# Substitutions in a nanobody designed against a bacterial DNA topoisomerase

The target was a bacterial DNA topoisomerase (ATP-hydrolyzing), possibly a single domain of it.

Target sequence: MKSFPPRSIPDVRDGLTREERVVLWMLGTLERERGGRNVPTAMLYGRVVEHIDISVPELQRILARFIGPQG

Starting nanobody, numbered sequentially rather than by an antibody scheme: EVQLVESGGGLVQPGGSLRLSCAASAFNFAIWPMSWVRQAPGKGLEWIGRINFLGYEYYNPSLKSLVTISRDNSKNTLYLQMNSLRAEDTATYYCARNKFDLSWDNDDDRNNFDYWGQGTTVTVSS

A model of the two together, with the target as the first chain:
């Protein structure tokens, strides 16, 4: 199953960078593949790097931003 | 700070339908997974279902045929549609924000919540 983030999702309206959007898209996609079960960050990282050049600390900073008060 | 406010509860006859709403504020609702949870009188919490960033829905298998979760990100609102209601569906219904899991290689369960609404009560009675 090969899919990139759907082209119809408006990416500029949510205030996310391209990397942040890829991370969220992959997280949602992996959760679907796992039937709603948790997606460990190691698994997420292994899939995200197929699409963007990102380090583990960079991924962790993106995930931490998502849980911040500003969202 | 994060606020979740449920509405739409009330008295309904068996076989009836009801739509609950959850108004979210003070966070980027569009990127957060959100769940509905209920608690019948004298019983424990029962997870109803979740909807994620991409709109994928996951349900408690015992409730899947009775409920539909949806979200409207332009209104920062989560919905729960309930149909064919029965007396055993009488409960307080909560919306809850699912935590993102930051663990590297652990945690097989995503039903952890960091913020809860106050709940809305649904009573199914003939």
């Amino acid at each position: 199953m090969k899919s990139f983030p759907p082209r119809s999702i408006p990416d500029v309206r949510d205030g996310l960078t391209r990397e942040e959007r890829v991370v969220l898209w992959m997280l949602g996609t992996l959760e679907r593949e796992r039937g709603g079960r948790n997606v460990p960050t190691a698994m997420l990282y292994g899939r995200v790097v197929e699409h963007i050049d990102i380090s583990v600390p960079e991924l962790q900073r993106i995930l931490a931003r998502f849980i911040g008060p500003q969202g | 700070e994060v606020q979740l406010v449920e509405s739409g509860g009330g008295l309904v006859q068996p076989g009836g339908s009801l739509r609950l709403s959850c108004a979210a504020s003070a966070f980027n609702f569009a990127i957060w997974p959100m769940s509905w949870v209920r608690q019948a009188p004298g019983k424990g919490l029962e997870w109803i279902g979740r909807i994620n960033f991409l709109g994928y829905e996951y349900y408690n298998p015992s409730l899947k045929s009775l409920v539909t979760i949806s979200r409207d990100n332009s209104k920062n609102t989560l919905y729960l549609q309930m149909n064919s209601l029965r007396a055993e569906d009488t409960a307080t219904y909560y919306c809850a924000r699912n935590k993102f899991d930051l663990s590297w290689d652990n945690d097989d369960d995503r039903n952890n919540f960091d913020y809860w609404g106050q709940g809305t009560t649904v009573t199914v009675s003939s």

Every structure and binding outcome below was a prediction from a modeled interface, not a measurement.

## 1. Asp108Ser

Predicted binding was essentially unchanged by Asp108Ser, in the binder's CDR3. Neither the starting design nor this candidate could be placed reliably on the target, so there were no contacts to compare. The starting design remained the incumbent, the best so far and the basis for the next candidate.

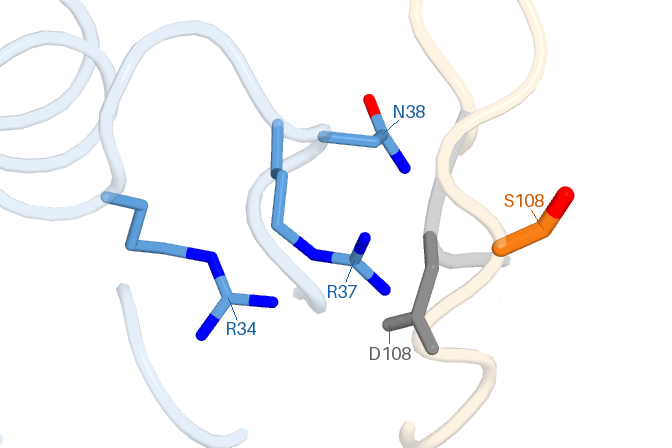
Asp108Ser with target Arg34, Arg37 and Asn38; close-ups show the old side chain in gray, the new one in orange and target residues in blue. Dashes in these pictures mark polar contacts in a single prediction; the text goes by what most predictions agree on, which may be fewer bonds.

## 2. Ser103Leu

Ser103Leu, also in CDR3, was predicted to weaken binding and was dropped. A small polar side chain became larger and hydrophobic, but with the binding geometry uncertain before and after, contacts could not explain the loss.

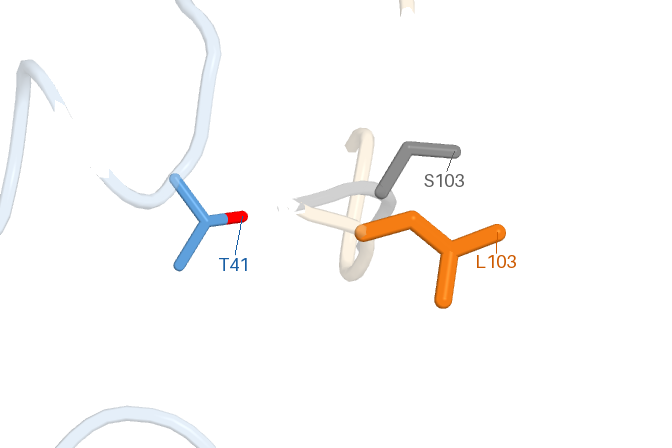
Ser103Leu with target Thr41.

## 3. Phe53Ile

In CDR2, Phe53Ile was predicted to make little difference. Exchanging an aromatic ring for a branched hydrocarbon left the binder without a well-defined position on the target, and the incumbent stayed.

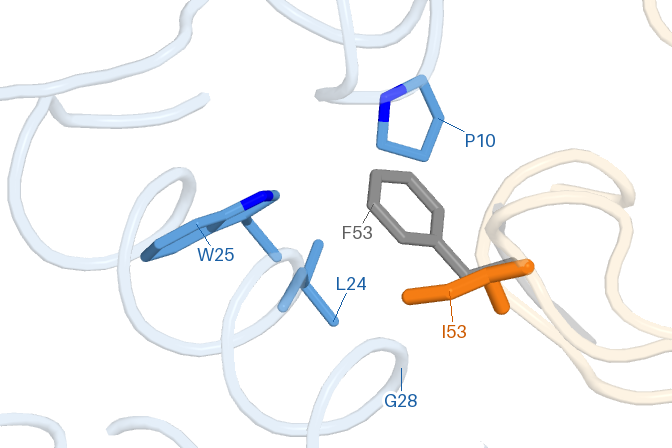
Phe53Ile with target Pro10, Leu24, Trp25 and Gly28.

## 4. Phe53His

Phe53His improved predicted binding, and this candidate became the incumbent. The binder now adopted a credible pose, in which His53 lay against target Leu24 and Leu27 and hydrogen-bonded to the Leu24 backbone. Histidine offers a flat ring with polar nitrogens, so it may have anchored CDR2 on this helix through a bond that neither the phenylalanine nor the isoleucine side chain could form.

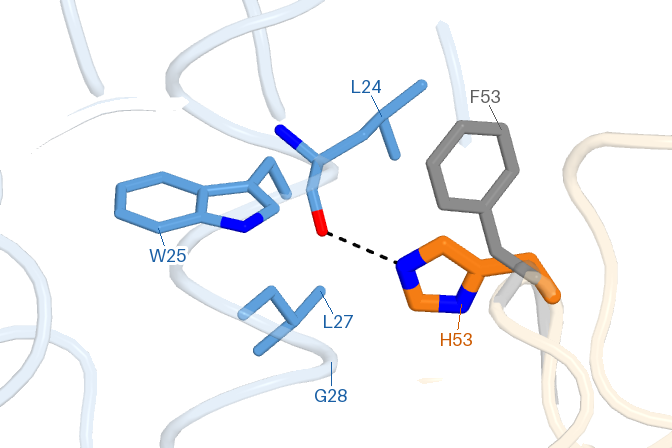
Phe53His with target Leu24, Trp25, Leu27 and Gly28.

## 5. Ile31Glu

The CDR1 substitution Ile31Glu was predicted to be harmful and was not kept. Ile31 had rested against target Leu24 and Phe66, whereas with glutamate the complex could no longer be modeled with confidence. The likely cause was the cost of pressing a charge against a hydrophobic patch.

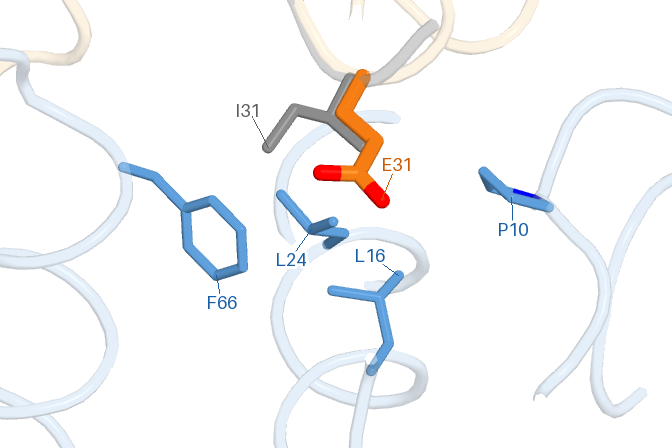
Ile31Glu with target Pro10, Leu16, Leu24 and Phe66.

## 6. Asn106Gly

Asn106Gly, in CDR3, was predicted to be harmless but did not displace the incumbent. The backbone of Asn106 had hydrogen-bonded to target Asn38, while glycine only grazed Asn38 and Pro40. Binder Asp107 also lost its packing against target Pro40. These contacts apparently contributed little on balance.

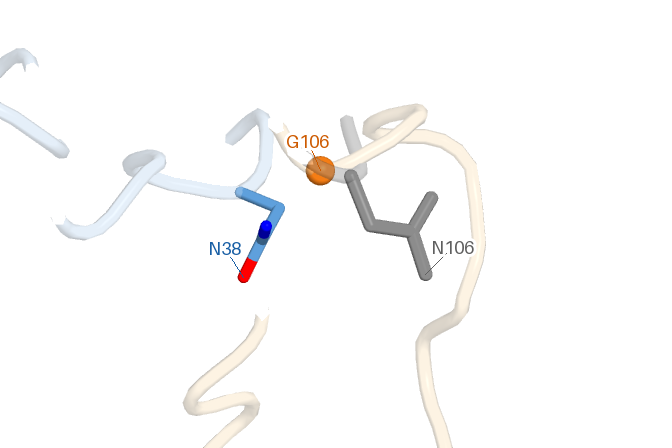
Asn106Gly with target Asn38.

## 7. Asp105Glu

With Asp105Glu in CDR3, predicted binding held steady, and the incumbent was retained. Both acids made only glancing contact with target Pro40, suggesting a peripheral site with room for a longer side chain. Binder Trp104 gained contact with target Tyr45, and binder Asp109 with target Arg37, to no evident benefit.

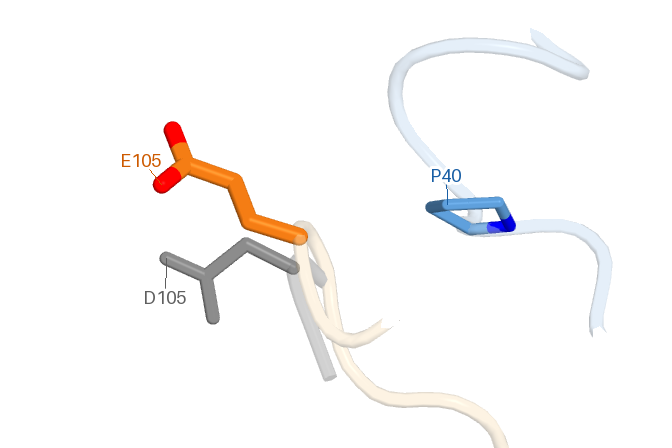
Asp105Glu with target Pro40.

## 8. Trp104Met

Predicted binding was reduced by Trp104Met, and this CDR3 substitution was rejected. Trp104 had packed against target Thr41, Ala42 and Val56 and formed backbone-to-backbone hydrogen bonds with Thr41 and Ala42. Methionine merely brushed target Pro40 and Thr41.

The effect spread along the loop. Binder Asn106 lost its hydrogen bond to target Asn38, and binder Asp107 lost its salt bridge to target Arg34 and its packing on Pro40, though it gained contact with Arg37. The broad, rigid indole probably seated CDR3 in a way that flexible methionine could not.

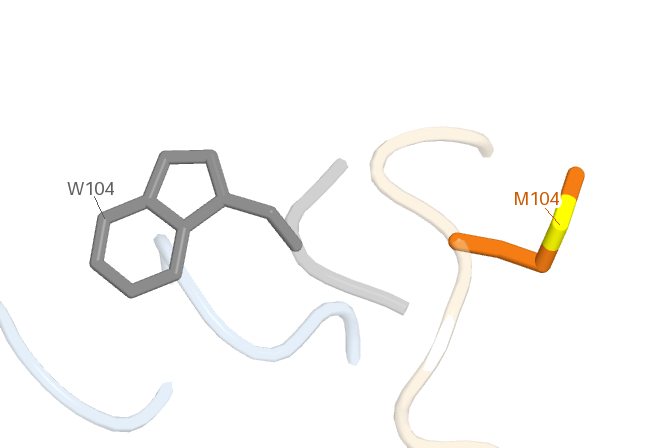
Trp104Met, with the old binder laid onto the new pose and no target residue close enough to be drawn.

## 9. Asp101Ser

Asp101Ser, in CDR3, was predicted to be neutral, leaving the incumbent in place. Aspartate had leaned on target Asn38, and serine hydrogen-bonded to the same residue. One contact seemed to compensate for the other, so the negative charge appeared dispensable.

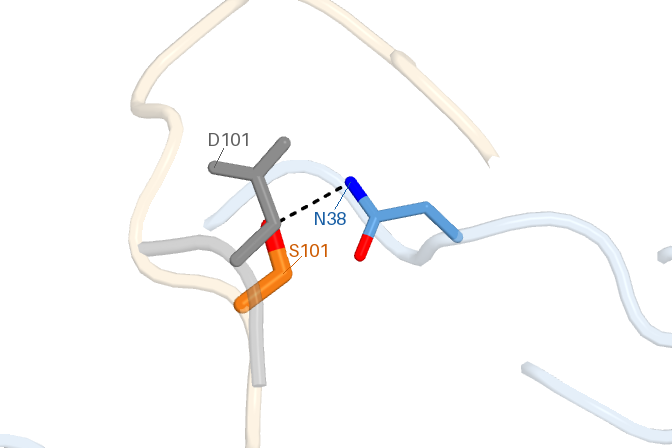
Asp101Ser with target Asn38.

## 10. Asp101Gly

At the same position, Asp101Gly was predicted to weaken binding and was discarded. Packing against target Asn38 gave way to faint contact with Asn38 and Val39. Since serine had been tolerated, the site probably needed some side chain to engage the target, or suffered from glycine's extra backbone freedom.

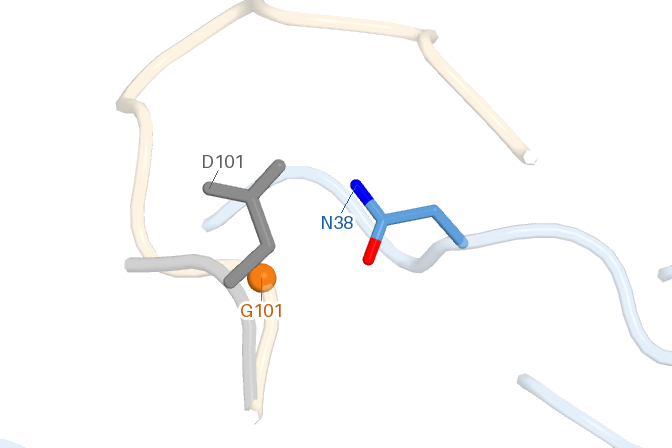
Asp101Gly with target Asn38.

## 11. Asn52Ile

The candidate carrying Asn52Ile in CDR2 had reduced predicted binding and was set aside. Asn52 had hydrogen-bonded to target Glu31, whereas isoleucine simply lay against Gly28 and Glu31. Depriving a carboxylate of a polar partner plausibly cost more than the new packing repaid, even with an added contact between binder Trp104 and target Tyr45.

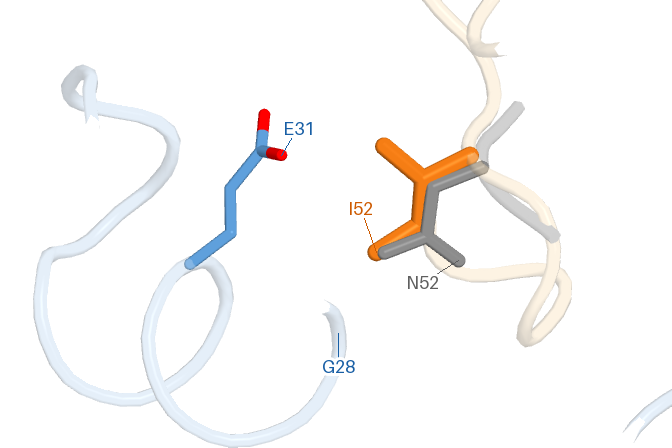
Asn52Ile with target Gly28 and Glu31.

## 12. Ile31Phe

Ile31Phe was predicted to be harmful, so CDR1 kept its isoleucine. Phenylalanine preserved the contacts with target Leu24 and Phe66 and also reached Leu16. The contacts alone therefore did not explain the result, although the larger ring may have fitted the patch awkwardly.

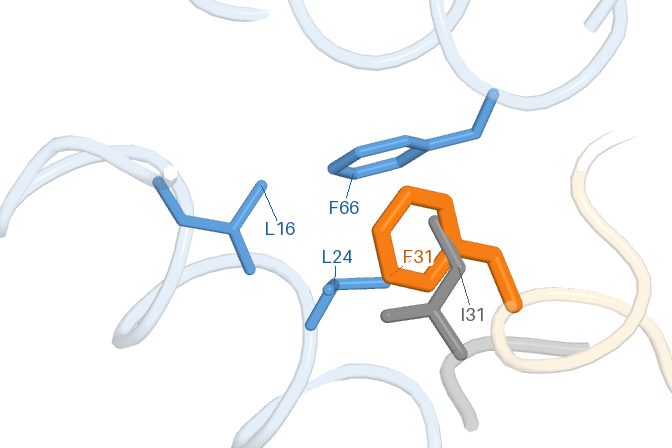
Ile31Phe with target Leu16, Leu24 and Phe66.

## 13. Tyr58Asp

Tyr58Asp, in CDR2, left predicted binding about the same and was not carried forward. Tyr58 had covered target Glu31, Gly35 and Gly36 and hydrogen-bonded to the Arg32 backbone, while aspartate scarcely reached the two glycines. Binder Trp32 also lost contact with target Phe66.

Gains elsewhere may have offset these losses. Binder Asn52 hydrogen-bonded to the backbone of target Gly28, the backbone of binder Asp107 bonded to target Arg37, and binder Arg110 met target Gly36.

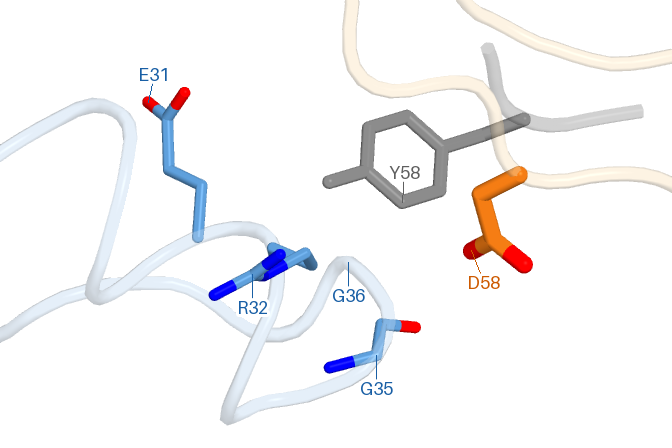
Tyr58Asp with target Glu31, Arg32, Gly35 and Gly36.

## 14. Tyr58Phe

Tyr58Phe was predicted to strengthen binding and joined His53 in the new incumbent. Without the hydroxyl, the hydrogen bond to the target Arg32 backbone disappeared, but the ring packed against Arg32 as well as Glu31, Gly35 and Gly36.

The hydrogen bonds from binder Asn52 to target Gly28 and from binder Asp107 to target Arg37 appeared here too. Both replacements for tyrosine thus allowed these bonds, and phenylalanine may have done better because it also preserved the ring's packing.

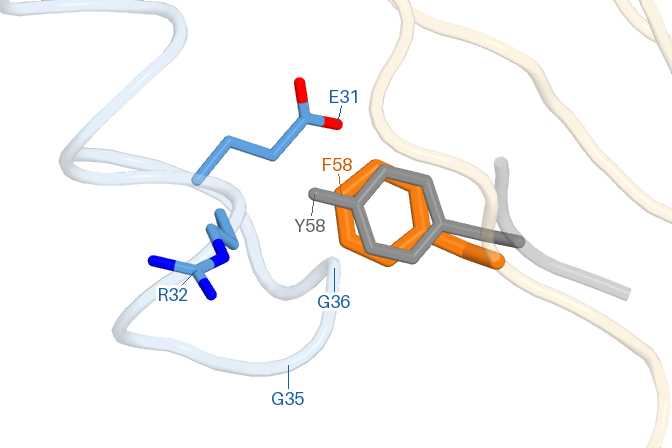
Tyr58Phe with target Glu31, Arg32, Gly35 and Gly36.

## 15. Ile31Leu

Back in CDR1, Ile31Leu was predicted to be harmless, and the incumbent stood. Leucine kept the contact with target Phe66 but lost the one with Leu24. Taken with the glutamate and phenylalanine candidates, this suggested that a medium-sized aliphatic side chain mattered more than the exact contacts.

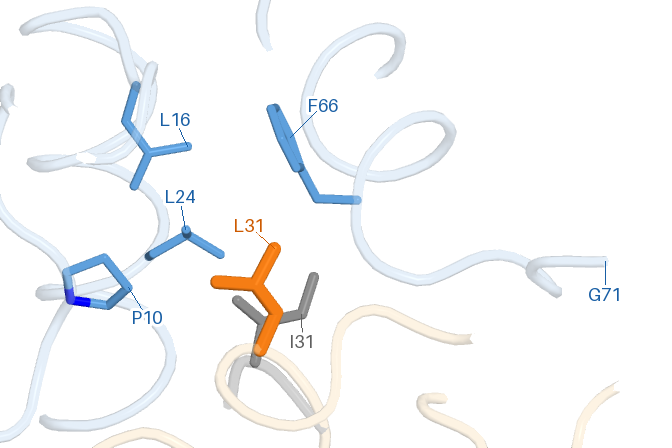
Ile31Leu with target Pro10, Leu16, Leu24, Phe66 and Gly71.

## 16. Trp32Phe

Predicted binding was improved by Trp32Phe, and this CDR1 substitution was added to the incumbent. Tryptophan had rested on target Ile67, whereas phenylalanine lay against Phe66, Gln70 and Gly71.

Binder Phe27 now packed against target Gln70, binder Asn28 formed a backbone-to-backbone hydrogen bond with that residue, and binder Arg97 bonded to the backbone of target Pro69. The backbone bond from binder Asp107 to target Arg37 was lost. The smaller ring probably let the target's C-terminal loop settle against the binder.

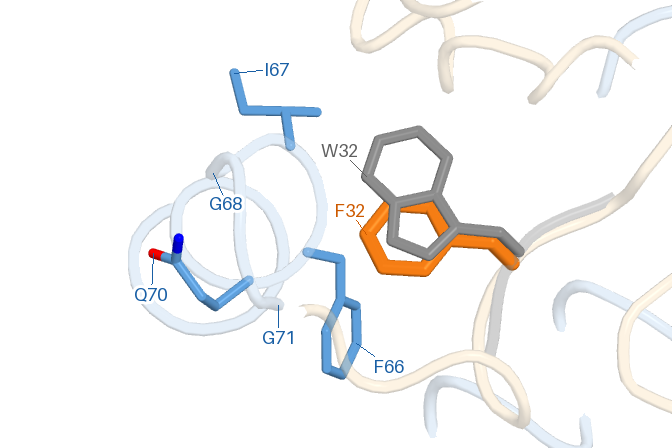
Trp32Phe with target Phe66, Ile67, Gly68, Gln70 and Gly71.

## 17. Phe27Ser

Phe27Ser, also in CDR1, was predicted to weaken binding and was not adopted. Phe27 had supported target Gln70, but serine made no consistent contact. Binder Asn28 lost its bond to Gln70, and binder Ile31 and Phe32 both lost target Gly71. A new hydrogen bond from binder Asp101 to target Asn38 did not compensate. The ring had apparently helped to hold the target's terminal loop.

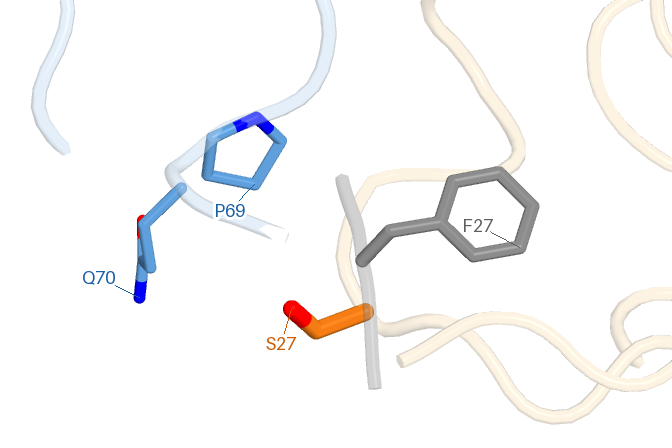
Phe27Ser with target Pro69 and Gln70.

## 18. Phe32Leu

Phe32Leu reduced predicted binding, so the incumbent was kept. Where phenylalanine had engaged target Phe66, Gln70 and Gly71, leucine only skimmed Phe66, although binder Lys99 gained contact with target Ile67. Of the residues tried here, tryptophan was perhaps too bulky, while leucine lacked the flat face to span the site.

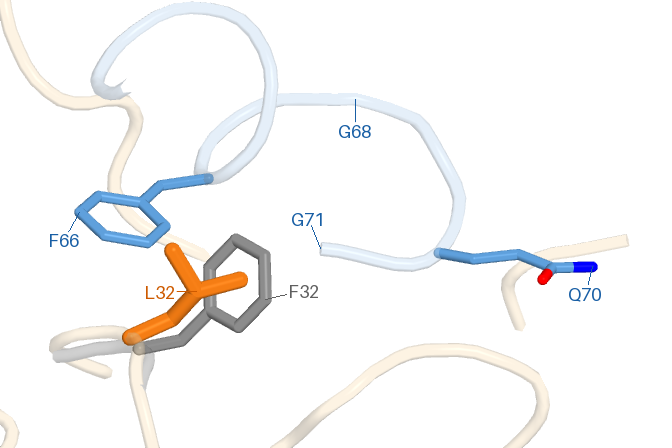
Phe32Leu with target Phe66, Gly68, Gln70 and Gly71.

## The best design

Candidate 16, which combined Trp32Phe, Phe53His and Tyr58Phe, ranked highest in the series. Its predicted binding was far better than that of the starting design, and its interface was modeled with confidence.

Final sequence: EVQLVESGGGLVQPGGSLRLSCAASAFNFAIFPMSWVRQAPGKGLEWIGRINHLGYEFYNPSLKSLVTISRDNSKNTLYLQMNSLRAEDTATYYCARNKFDLSWDNDDDRNNFDYWGQGTTVTVSS

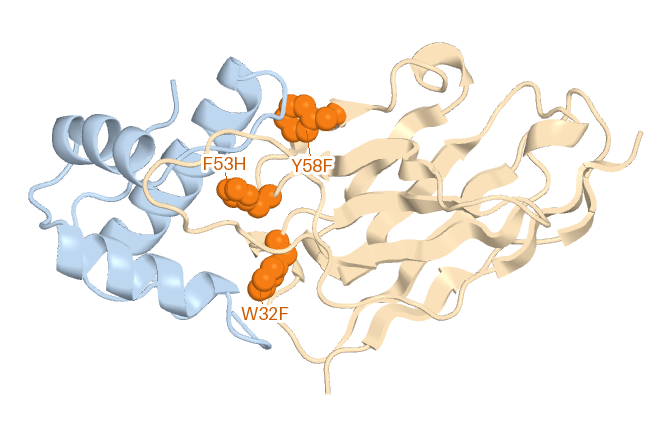
The whole final complex, with the target in pale blue, the binder in pale orange and the side chains that differ from the start as orange spheres.

## What the predictions favored for this target

In CDR1, the predictions favored hydrophobic side chains of a particular size. Isoleucine or leucine suited position 31, beside target Phe66, and phenylalanine suited positions 27 and 32, against the target's C-terminal loop.

In CDR2, they favored hydrogen bonding combined with ring packing. Binder His53 and Asn52 supplied polar partners for the target helix bearing Leu24, Gly28 and Glu31, while binder Phe58 covered the adjoining Gly35 and Gly36. Binder Arg50 formed a salt bridge with target Glu31 but was never varied.

In CDR3, they favored tryptophan at 104, against target Thr41, Ala42 and Val56, and small polar residues at 101 and 103. Binder Leu102 packed against target Leu63 and Ile67, and binder Asp107 paired with target Arg34 and Arg37, though neither position was tested. Binder positions 105 and 106 each tolerated the one substitution tried, as did 108 in a design with an uncertain pose.

The changes to avoid in the binder, according to the predictions, were an acid or a bulky ring at 31, tryptophan at 32, loss of the aromatic ring at 27, 32 or 104, a branched hydrophobic side chain at 52 or 103, and glycine at 101.